# Designing a minibinder against an Amycolatopsis DUF5753 protein

An isoleucine on a strand of the target, a DUF5753 domain-containing protein from Amycolatopsis, holds the binder in two ways. Its backbone pairs with the binder's third strand, while its side chain lies against the binder's helix. The rest of that helix meets a target helix bearing nonpolar residues and arginines. Every structure and outcome described here is computed, and none is measured.

Target sequence: MTIRSVSGFNLPEQLMIPAFAQLVWECRASYLPAFAAIGAALLPRRRAVLDRPSPARAVFVMGEEAVCRLERGQPDPEIAAAQLRALQDRAGAPHVSVVIHPRAAPALPFPAGRFVITTDIGGRHTAYEEAAPEPSGLLITSAPRRVQVYQDIFDRLCADSLDESGSQARIEEALRRRHRAVTTVPDTR

Starting binder, 64 residues: MKKKIIIDISFRDGVTFIIERYDDDIKVRLYVKEKNPSEETIEALVKFFKKIDDYIFDGKEPLD

That isoleucine is the target's Ile140. Each variant below is made from the best design so far and compared with it, and every replacement is in the binder.

1. The variant K35R, F49N, D54E leaves predicted binding essentially unchanged. Loop residue 35 only grazes target Pro33, whether lysine or arginine. In the helix, Asn49 lies against target Ile38 as Phe49 did, despite being smaller and polar. Glu54 keeps the salt bridge to target Arg45 and adds packing with its longer side chain. None of the replacements is kept.

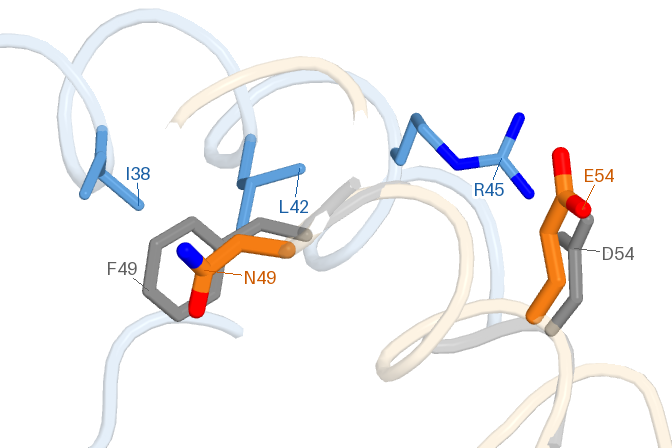
F49N and D54E with target Ile38, Leu42 and Arg45, showing old side chains in gray, new ones in orange and target residues in blue. Throughout, dashed lines are the polar contacts of just the one model drawn; a bond that most other predictions lack is treated as absent in the text.

2. With Y31F, predicted affinity is about the same. Either ring at this third-strand position rests on target Pro135. Aromatic faces pack well against proline, and the tyrosine hydroxyl appears to add little. Tyr31 stays.

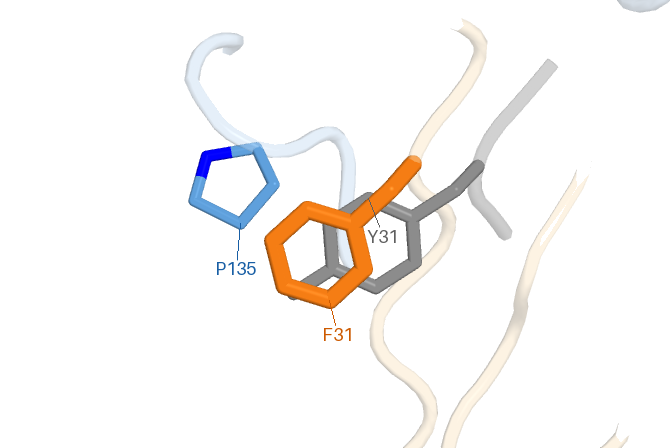
Y31F beside target Pro135.

3. Together, F49L, F57A and G59I are predicted to destabilize the complex severely, and are discarded. Beforehand, helix residue Phe49 touches target Ile38, Phe57 reaches target Ile3, Val49 and Thr118, and loop residue Gly59 has no lasting contact. The variant cannot be placed reliably on the target, so its contacts are unknown. Shrinking residue 57 to alanine plausibly removes useful nonpolar surface, but the three effects cannot be separated.

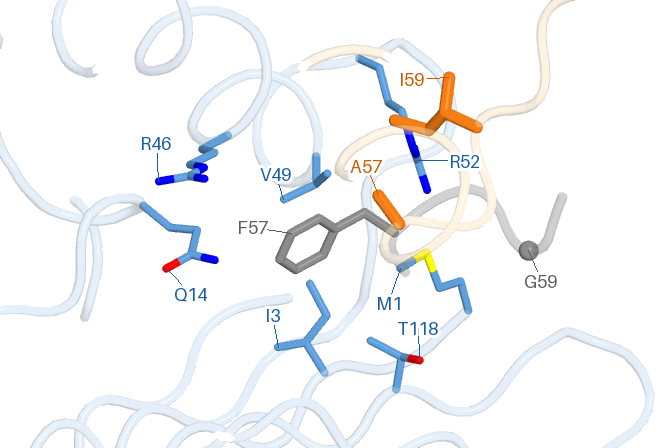
F57A and G59I with target residues including Ile3, Val49 and Thr118.

4. Combining V28A, D54E and Y55F makes no clear difference to predicted binding. Ala28 loses valine's packing against target Leu138 but retains the backbone hydrogen bond, which needs no large side chain. Glu54 touches target Arg45, here without a salt bridge, and Phe55 still meets target Ile140. The starting design remains the best so far.

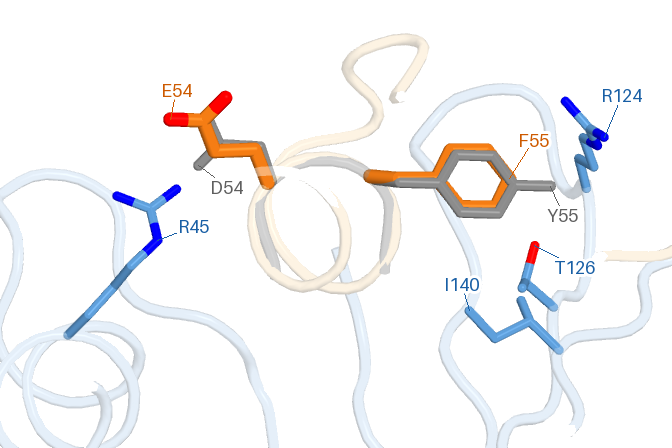
Y55F and D54E with target Arg45, Arg124, Thr126 and Ile140.

5. The L30A variant is expected to be neither a stronger nor a weaker binder. Alanine at this strand position still reaches target Phe35, although the backbone hydrogen bond to target Ser136 disappears. This end of the strand pairing seems to tolerate some loosening. Leu30 is retained.

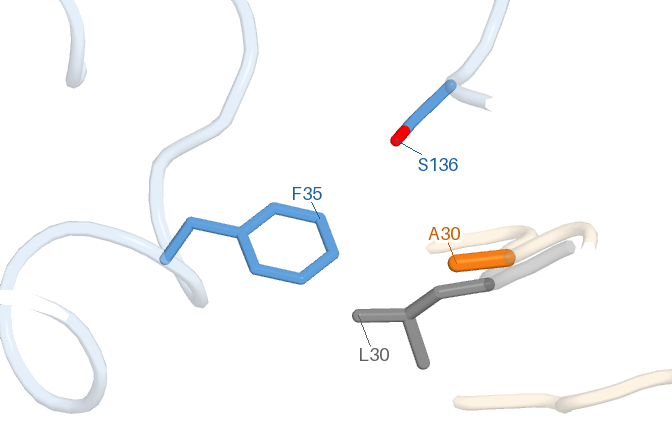
L30A with target Phe35 and Ser136.

6. Made alone, Y55F leaves predicted affinity much as it was. The ring still extends from the helix to target Ile140, suggesting that the hydroxyl is dispensable in this design. Binder Asp24 loses a hydrogen bond to target Ser142, and binder Phe57 loses contact with target Thr118, at no evident cost. Tyr55 stays.

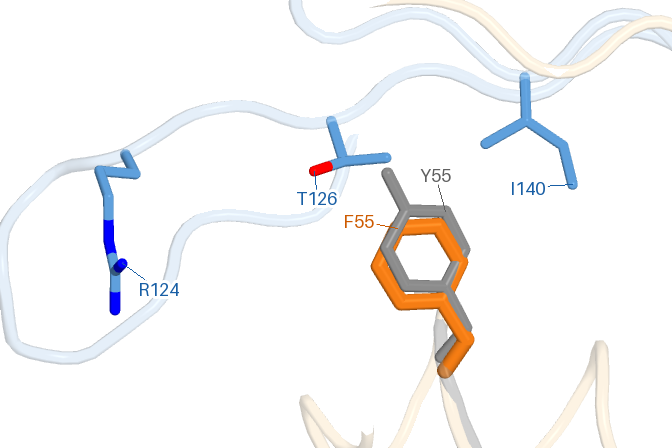
Y55F with target Arg124, Thr126 and Ile140.

7. The replacement I56V is about level by the score and is not adopted. Valine, one carbon smaller, preserves this helix position's packing against target Tyr128 and Ile140 and its backbone hydrogen bond to target Thr118. Binder Ile52 now also touches Tyr128, perhaps making up for the lost bulk.

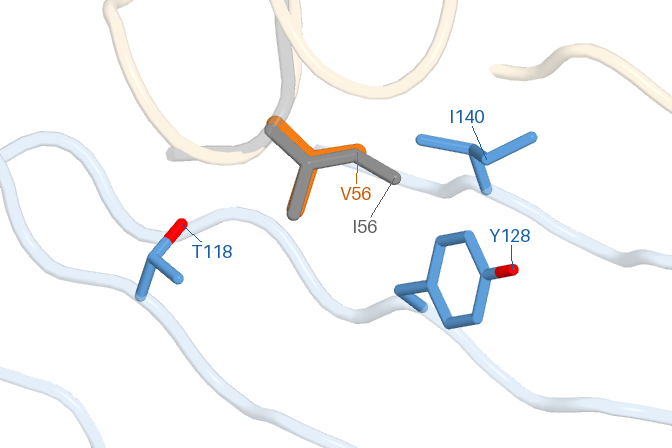
I56V with target Thr118, Tyr128 and Ile140.

8. After D54K, predicted binding is effectively unchanged. The salt bridge to target Arg45 gives way to simple packing between lysine and arginine. Since even a charge reversal is tolerated, the bridge probably contributes little, as is common where water competes for charged groups. Asp54 is retained.

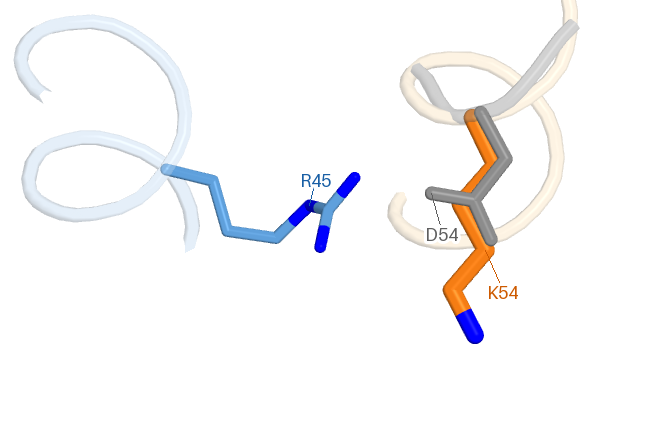
D54K beside target Arg45.

9. D54T is predicted neither to stabilize nor to destabilize the complex. The threonine forms a hydrogen bond with target Arg45 in place of the salt bridge. Acidic, basic and neutral polar residues have thus fared alike at this helix position, and the starting design still stands.

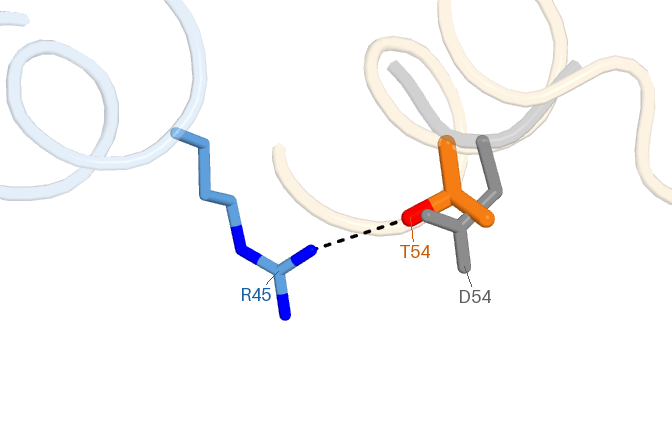
D54T beside target Arg45.

10. With V32I, predicted affinity is much higher. Val32, on the third strand, only brushes target Ala34, whereas Ile32 packs against target Phe35. Isoleucine keeps the branched shape that suits a strand, and its extra carbon probably supplies the reach to cover part of the aromatic ring. Elsewhere, binder Phe57 gains contact with target Met1, and binder Asp24 loses a hydrogen bond to target Ser142. This single replacement is carried forward in the new best design so far.

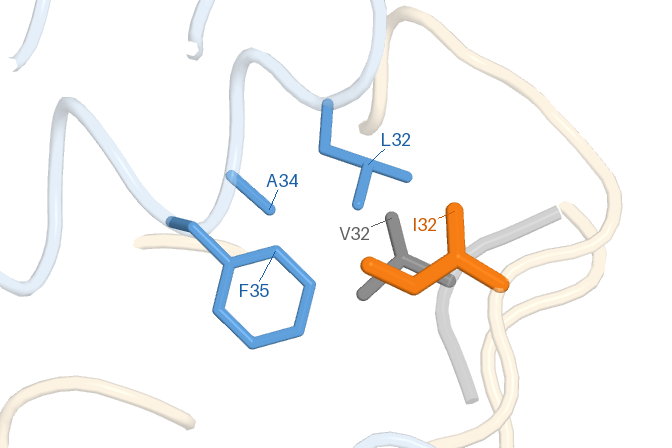
V32I with target Leu32, Ala34 and Phe35.

11. The variant F49L, L63T, D64N is expected to be a much weaker binder and is set aside. Leu49 touches target Ile38 and Leu42, just as Phe49 does in the best design so far, and loop residues 63 and 64 have no persistent contact before or after. Binder Phe57 loses target Met1, but packing is gained elsewhere, so the contacts do not explain the decline. F49L also appears in variant 3, yet is never isolated, and the tolerance of Asn49 argues against a simple need for a ring.

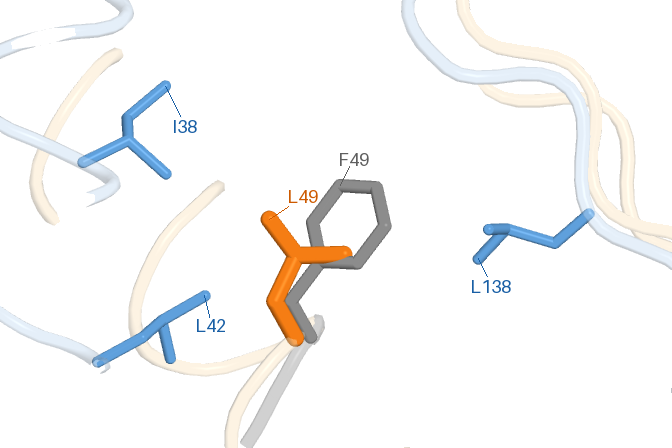
F49L with target Ile38, Leu42 and Leu138.

12. When P37V, K50I and F57L are introduced together, predicted binding is improved. Val37 takes over proline's loop contact with target Ala34. In the helix, Ile50 touches target Arg45 but no longer Leu42, and Leu57 keeps target Met1 while giving up Ile3, Val49 and Thr118. Binder Tyr55 gains hydrogen bonds to target Arg124 and Ser142, and binder Ile56 now packs against Thr118, while binder Leu30 loses its backbone pairing with target Ser136. Removing a positive charge beside Arg45 may help, as may a resettling of the helix end, but no single replacement can be credited. All three join Ile32 in the best design so far.

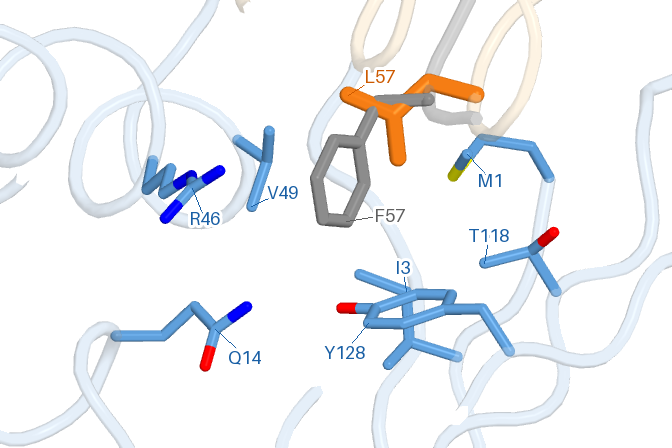
F57L with target residues including Met1, Ile3, Val49 and Thr118.

13. The replacement I52V is predicted to destabilize the complex greatly. Helix residue Ile52 only skims target Leu138 and Ile140, and Val52 actually packs against Ile140, so the local contacts do not account for the result. However, binder Tyr55 loses its hydrogen bond to target Ser142, hinting that the larger side chain helps position the helix. Ile52 is retained.

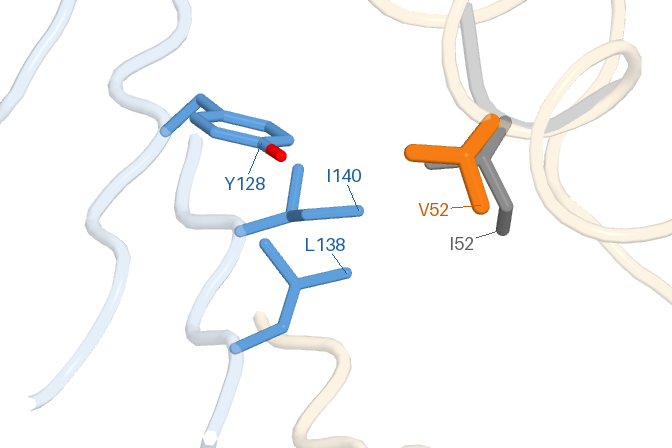
I52V with target Tyr128, Leu138 and Ile140.

14. For F11Y, I26V and D64N, predicted affinity is far lower. Neither residue 11, in the first strand, nor loop residue 64 engages the target steadily in either form. Val26 keeps the third strand's backbone hydrogen bond to target Ile140 but loses the side-chain packing. Binder Tyr55 also loses its bonds to target Arg124 and Ser142. Contacts regained with target Pro135 and Ser136 evidently do not compensate, and the variant is dropped.

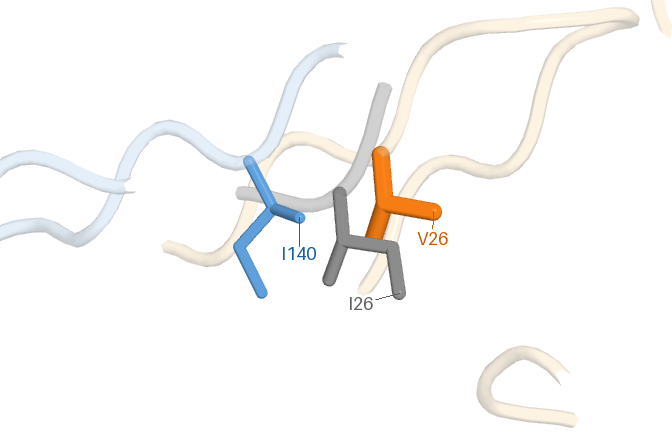
I26V beside target Ile140.

15. The combination I26V, E34R, A44D is far inferior by the score and is not kept. Loop residue 34 and helix residue 44 have no stable target contact before or after. This time Val26 retains both its backbone bond and its packing with target Ile140, yet binder Tyr55 again loses its bond to target Ser142. Shared with the previous variant, I26V is the likeliest cause, although its companions could affect the binder's own fold.

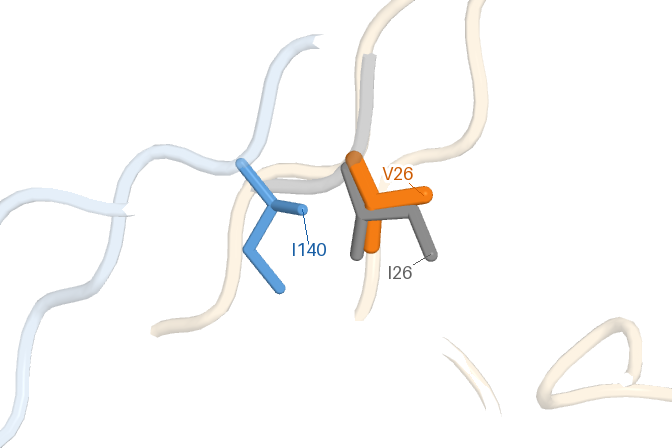
I26V with target Ile140.

The best design overall is variant 12, which carries V32I, P37V, K50I and F57L. It is expected to be a much stronger binder than the starting design, and its interface is predicted with confidence.

Final sequence: MKKKIIIDISFRDGVTFIIERYDDDIKVRLYIKEKNVSEETIEALVKFFIKIDDYILDGKEPLD

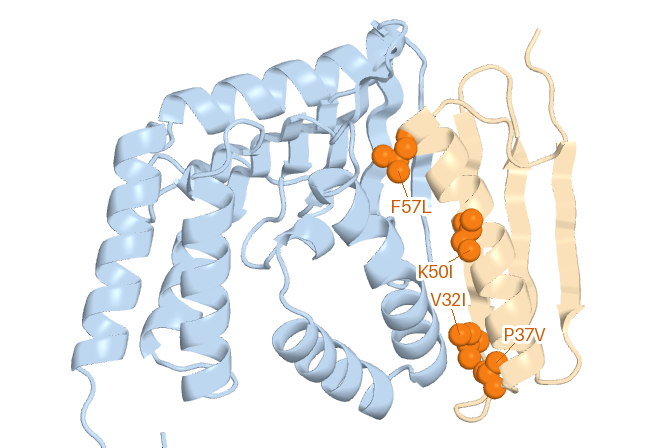
The whole final complex, with the target in pale blue, the binder in pale orange and side chains that differ from the start as orange spheres.

The predictions favor a binder that pairs a strand with the target and lays a largely nonpolar helix face beside it. Binder residues 24, 26 and 28 make backbone hydrogen bonds to target Ser142, Ile140 and Leu138. The clearest side-chain preferences are for isoleucine over valine at binder position 32, where it reaches target Phe35, and at position 52. Position 26 probably shares that preference.

Along the binder helix, Leu45, Val46 and Phe49 cover target Ile38, while Tyr55 and an aliphatic residue at 56 cover target Ile140. Val37, Ile50 and Leu57 are favored as a set. With them present, tyrosine at 55 looks worth keeping, since its hydrogen bond to target Ser142 is missing from each later variant with lower predicted affinity.

Binder position 54 accepts varied polar side chains, and positions 28, 30, 31 and 56 tolerate trimming, at least in the starting design. The predictions argue against valine at 52 and, less certainly because they were tried only in combinations, against valine at 26, leucine at 49, and alanine at 57 with isoleucine at 59.